# Mutational analysis of a minibinder against a Mesorhizobium cupin

The target was a cupin from an unclassified Mesorhizobium.

Target sequence: MPPGAKVAVLAQSGNWSVARVKFPPHYVVPPHSHPNAEAVWLISGQVGFGFGDKLDKTGPWLKPGAFFVLQPGGMHYVWTGDDGGVIDVQVSAPGGITFANPADAPSCADSDDGAGRS

Starting binder sequence: MEVKIEKKGNVYLFTIDGIQIVVPEDMVRPEDAGVVLQLLKQAKDRKLEGQPKPYSNMTPEEREEYKRLVEENPEDYKAILEAIKKVLEENR

Predicted structure:
């Protein structure tokens, strides 16, 4: 996960888990994929979403209550607007993220930035 | 039930009773109308079990559950199916 996002695990059972992810304003998760299917609920804020290996912010903006599922290996991307966004993500094990451009992968230190910004 | 479908790039944005569901274009086939119904119920109920998949990828057991859901929700299924057929015809 690129720096700035906050993640909390809400539930785990067998080989799946649900996490809540909070995105800051104007955040981007570049094109990426997961080894297993993923279900996403938009909880708050405004989140843009698209499929493919090239970021294209002309796609749809979604509203709270929006829902989508990502198939294993499906390339997709996410961006947020002025209010950021909160999503709930259910993912099956094994997890993982593969960025379409390896240079977009965050370092471990970057992915651990705190929530201290106000 | 009110069903609206918009093709936006390589996704179909379903708006069903005010709930937006994003579906990839390769998963919007008439046989997947019940998958959209599964997605809608999962979105509404916040159920933390399984993840809906294309009908073609379902096991026989999963297809039996799919059929049960469709049989229990025939008007919703029909509304979604007809909306899918219409949007596919318009975007051939």

All structures and binding effects described here came from computation rather than measurement.

## 1. Q51F

Binder loop residue Q51, which lay against target A37, was changed to phenylalanine. Q51F greatly strengthened predicted binding, and this mutant became the reference. The ring kept the A37 contact and also reached target E38, A39, V69, Q90, V91 and S92. Elsewhere, binder P54 met target Q71, while binder Q20 lost touch with target L62. The aromatic side chain probably filled a partly nonpolar site that glutamine had left mostly empty.

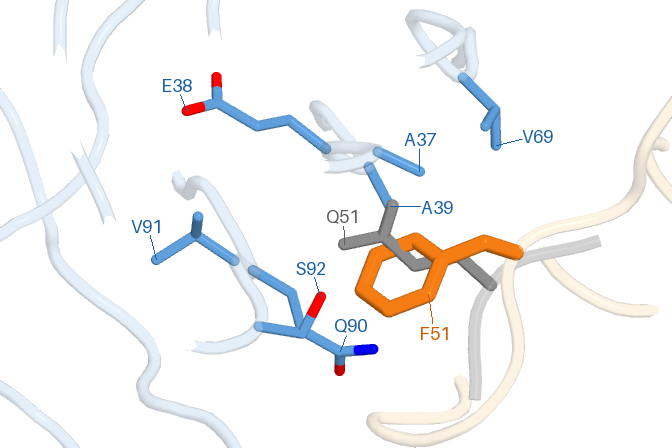
Q51F is shown with the old side chain in gray, the new one in orange, and target A37, E38, A39, V69, Q90, V91 and S92 in blue. These views use one predicted model apiece and draw its polar contacts as dashes; the text counts only contacts that most of the models share.

## 2. P52V

Valine replaced binder loop residue P52, whose backbone was hydrogen-bonded to target Q71. The P52V mutant was predicted to bind worse than the reference and was set aside. The hydrogen bond survived, so the contacts did not explain the decline. Proline's rigidity may have helped position the neighbouring binder F51.

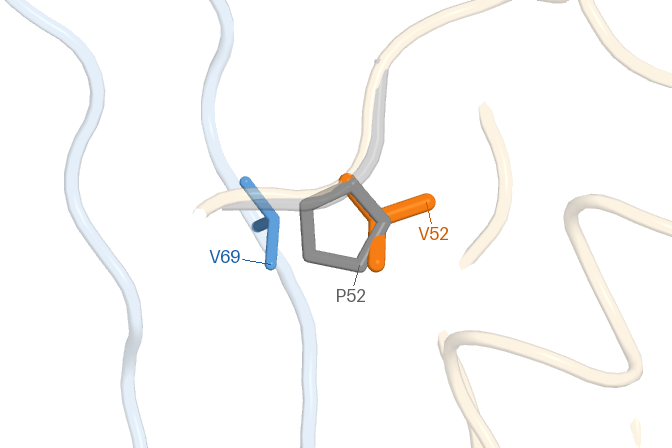
P52V is shown beside target V69.

## 3. Q20L

Q20, on binder strand 3, was mutated to leucine. It had touched target K63 and A66, hydrogen-bonded to the K63 backbone, and paired backbone to backbone with target F67. Set against the reference, the mutant's computed binding was far inferior, and it was dropped. No reliable bound arrangement emerged. Leucine cannot form side-chain hydrogen bonds, which suggested that the glutamine amide helped anchor this strand.

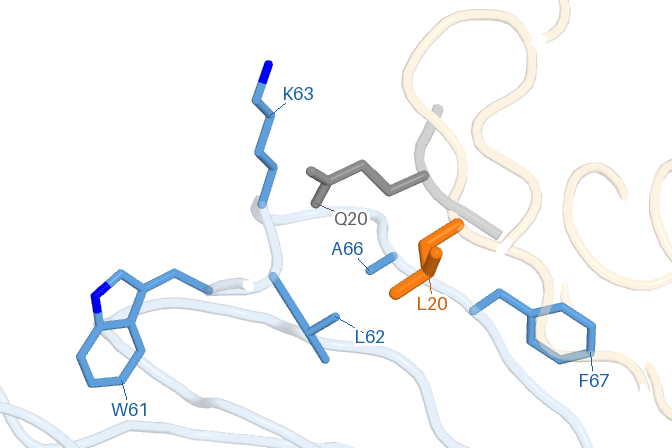
Q20L is shown with target W61, L62, K63, A66 and F67.

## 4. P24Y

Binder loop residue P24, which rested on target F51, was changed to tyrosine. The model suggested that P24Y left affinity about where it was, and the reference kept proline. Tyrosine still touched target F51, and it added packing against target Q71 and a hydrogen bond to that residue's backbone. These gains may have been offset by a more flexible loop.

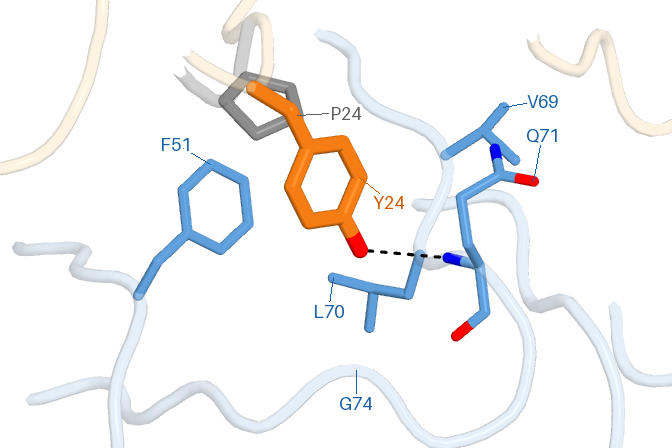
P24Y is shown with target F51, V69, L70, Q71 and G74.

## 5. F51L

Leucine replaced binder F51, the loop residue spanning target A37, E38, A39, V69, Q90, V91 and S92. Versus the reference, F51L was predicted to bind worse, so phenylalanine stayed. Leucine reached only target A37. New contacts nearby, including binder L48 with target A39 and binder P52 with target V69, did not compensate, and binder V11 and V22 lost some packing. The site appeared to need the ring's size and shape as well as its hydrophobicity.

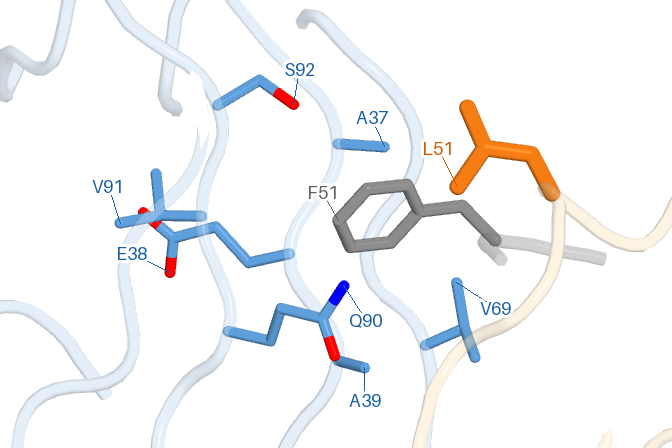
Binder F51L is shown among target A37, E38, A39, V69, Q90, V91 and S92.

## 6. K8E

K8, on binder strand 1, leaned against target P60 and was mutated to glutamate. With K8E, the modelled complex seemed more loosely bound, and the mutation was not kept. Glutamate still touched target P60, as binder L13 now did, but binder V11 lost its contacts with target F49, G50 and P60. The charge reversal may have shifted how the binder's sheet sat on this patch.

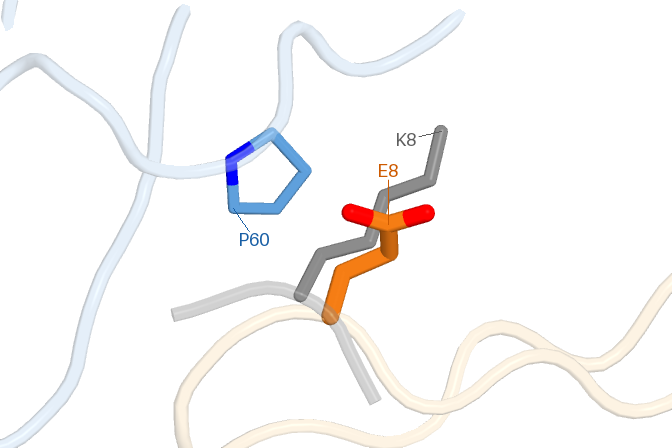
K8E is shown next to target P60.

## 7. K53E

Binder loop residue K53, which only grazed target Q71, was changed to glutamate. K53E greatly weakened predicted binding, leaving the reference unchanged. Glutamate made no persistent target contact. Binder F51 lost target A39, and binder V11 lost target F49 and G50. Lysine's slight direct contact could not account for so large an effect, so it may have contributed through its charge or by shaping the loop.

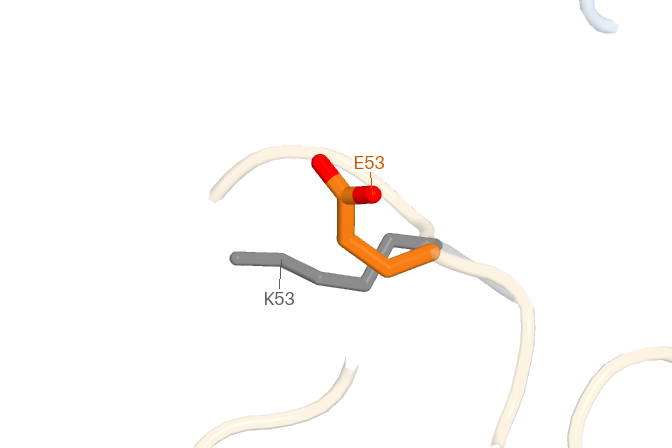
K53E is shown with the old binder overlaid on the new pose and no target residue near enough to draw.

## 8. Q20P

Proline was placed in binder strand 3 at Q20, which had contacted target K63 and A66 and hydrogen-bonded to the backbones of target K63 and F67. The Q20P mutant was expected to bind far worse and was discarded. As with leucine, the binder could not be placed on the target with confidence. Both mutations removed the side-chain amide, a plausible shared cause, and proline also lacks the backbone NH used in strand pairing.

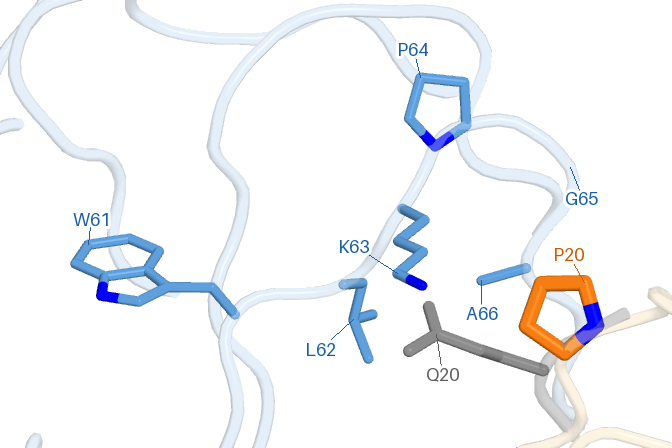
Q20P is shown with target W61, L62, K63, P64, G65 and A66.

## 9. A43K

A43, on binder helix 1, sat against target F67 and was mutated to lysine. Compared with the reference, predicted binding proved far inferior, so alanine was retained. The mutant gave no dependable pose from which to read contacts. A long, charged side chain probably could not fit where the helix closely approached the target's aromatic surface.

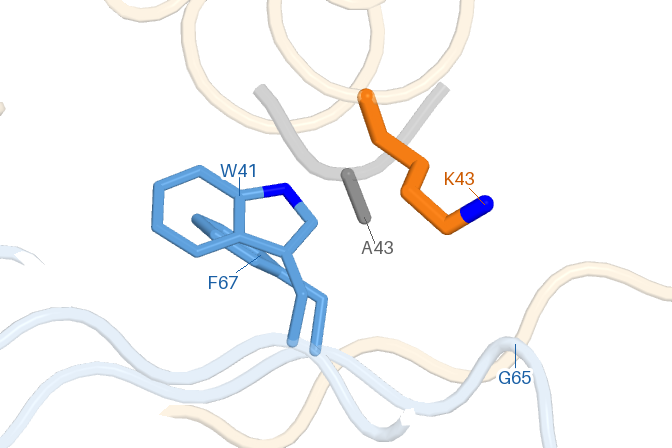
A43K is shown with target W41, G65 and F67.

## 10. E49I

Isoleucine replaced binder loop residue E49, which lightly brushed target W16 and Q90. The model suggested that E49I left affinity much lower than before, and the reference stood. Isoleucine found no lasting partner on the target, while binder V11 lost target F49 and binder F51 lost target V91. These small changes did not explain the size of the drop. A β-branched, nonpolar residue may have suited this loop position poorly.

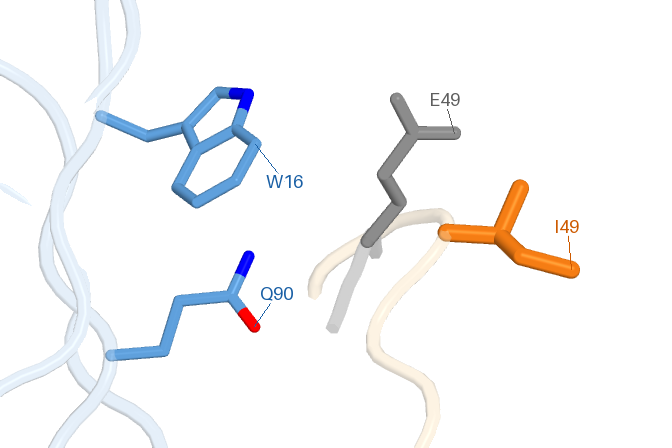
E49I is shown with target W16 and Q90.

## 11. V28A

Binder V28, a loop residue without stable target contacts, was changed to alanine. Versus the reference, V28A was computed to bind better, and it joined Q51F in the new reference. Alanine also stayed clear of the target, and the only contact change was that binder F51 lost target V91. The contacts therefore offered no explanation, and any benefit was presumably indirect.

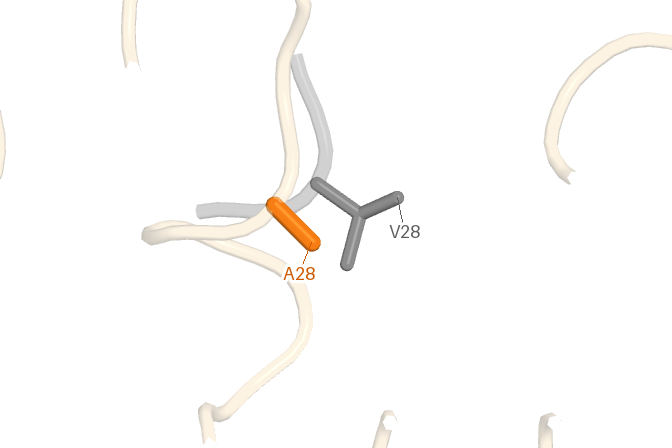
V28A is shown with no target residue close enough to draw.

## 12. G50I

Binder loop residue G50, in marginal contact with target Q90, was mutated to isoleucine. With G50I, the predicted complex seemed more tightly bound, and the mutation was carried forward with Q51F and V28A. Isoleucine itself held no consistent target contact. However, binder E49 now packed against and hydrogen-bonded to target W16, and the backbone of binder A43 bonded to target W41. Replacing flexible glycine may have favoured a loop shape that presented its neighbours to the target.

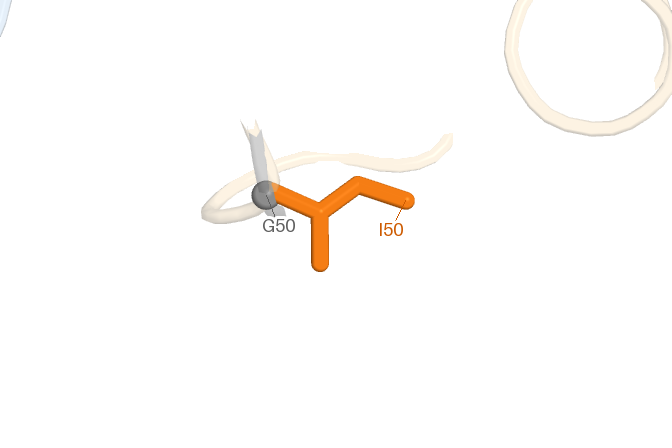
G50I is shown without target residues, none being within drawing range.

## 13. Q42W

Q42, on binder helix 1, lay against target F67 and was changed to tryptophan. Q42W sharply weakened modelled binding and was not adopted. The indole only skimmed target W41 and F67. Binder L48 gained a backbone hydrogen bond to target Q90 but lost target W41, and binder E49 lost its interactions with target W16. The bulky ring may have displaced the adjoining loop without packing well itself.

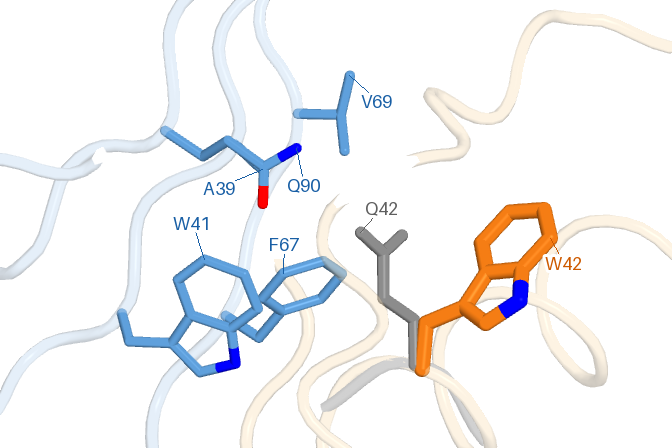
Q42W is shown with target A39, W41, F67, V69 and Q90.

## 14. L48F

Phenylalanine replaced binder loop residue L48, which nestled among target W16, V18, W41 and Q90. For the L48F mutant, predicted binding was worse, and leucine remained. The ring touched the same residues, and a backbone hydrogen bond to target Q90 appeared, so lost contacts were not the explanation. Leucine's branched shape may simply have fitted better between the tryptophans.

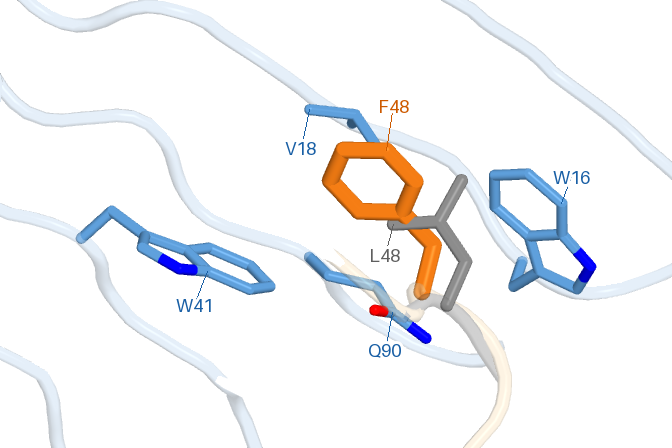
L48F is shown among target W16, V18, W41 and Q90.

## 15. K53L

Binder loop residue K53, still only glancing target Q71, was mutated to leucine. Against the reference, the mutant's computed binding was far inferior, and lysine was kept. Leucine touched target Q71 just as faintly. Binder E49 lost its hydrogen bonds to target W16 and Q90, and binder I21 lost target F67, although binder M27 reached target Q71 and the binder L48 backbone bonded to target Q90. Since acidic and nonpolar replacements both fared badly, the loss of lysine itself was the likelier cause.

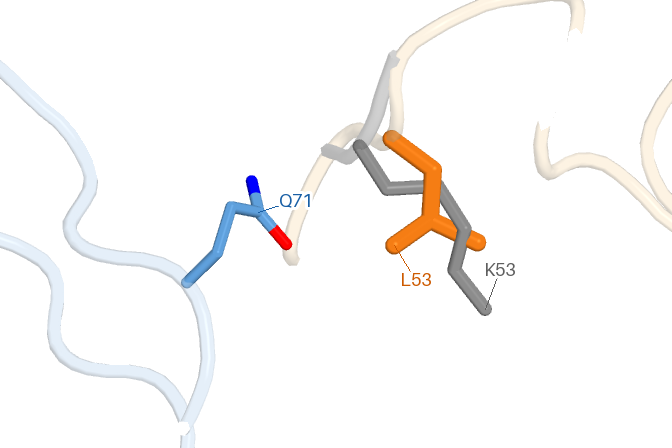
K53L is shown near target Q71.

## 16. L39G

L39, on binder helix 1, pressed against target F67 and V69 and was changed to glycine. The model suggested that L39G left affinity far lower than before, and the reference was unchanged. Glycine scarcely reached target F67. Binder I21 lost that residue and binder E49 lost target W16, despite new contacts from binder P52 to target V69 and binder L48 to target Q90. Removing leucine probably opened a gap in the hydrophobic interface, and glycine may also have loosened the helix.

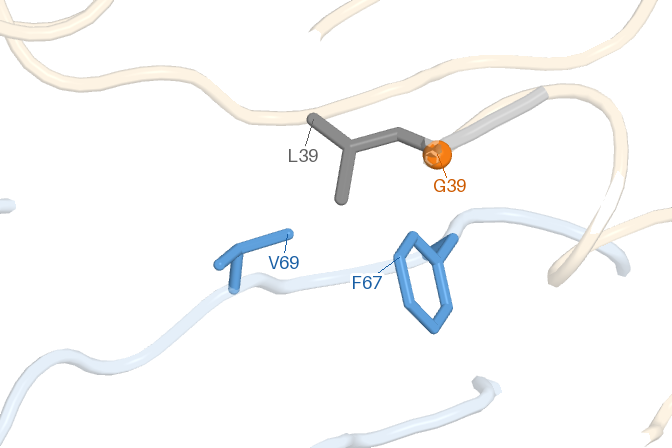
L39G is shown with target F67 and V69.

## Final design and target preferences

The best design combined V28A, G50I and Q51F. It was predicted to bind far better than the starting binder, with a confidently modelled interface.

Final binder sequence: MEVKIEKKGNVYLFTIDGIQIVVPEDMARPEDAGVVLQLLKQAKDRKLEIFPKPYSNMTPEEREEYKRLVEENPEDYKAILEAIKKVLEENR

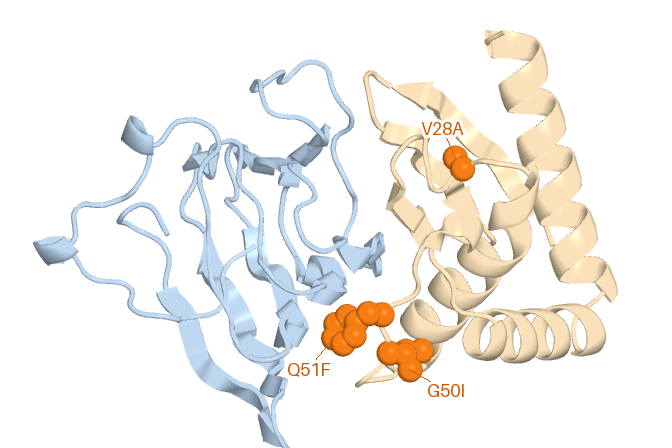
The final complex is shown with the target in pale blue, the binder in pale orange, and the V28A, G50I and Q51F side chains as orange spheres.

The predictions favoured a binder that paired its strand 3 with the target backbone at F67, through binder Q20 and V22, with glutamine preferred at position 20. Binder V11 and V22 covered the nonpolar patch around target F49 and F51, and lysine was preferred to glutamate at nearby binder position 8. Helix 1 met target F67 best with hydrophobic L39, moderately sized Q42 and small A43.

In the following binder loop, the predictions favoured an aromatic ring at position 51, leucine at 48 between target W16 and W41, and hydrogen-bonding glutamate at 49. Binder I50, P52, K53 and the more distant A28 were also preferred, probably for indirect reasons. The changes to avoid were removing the amide at binder position 20, adding bulk at 42, 43 or 48, shrinking 39 or 51, and replacing the charged residues at 49 and 53. Extra contacts alone, as with P24Y, did not ensure better predicted binding.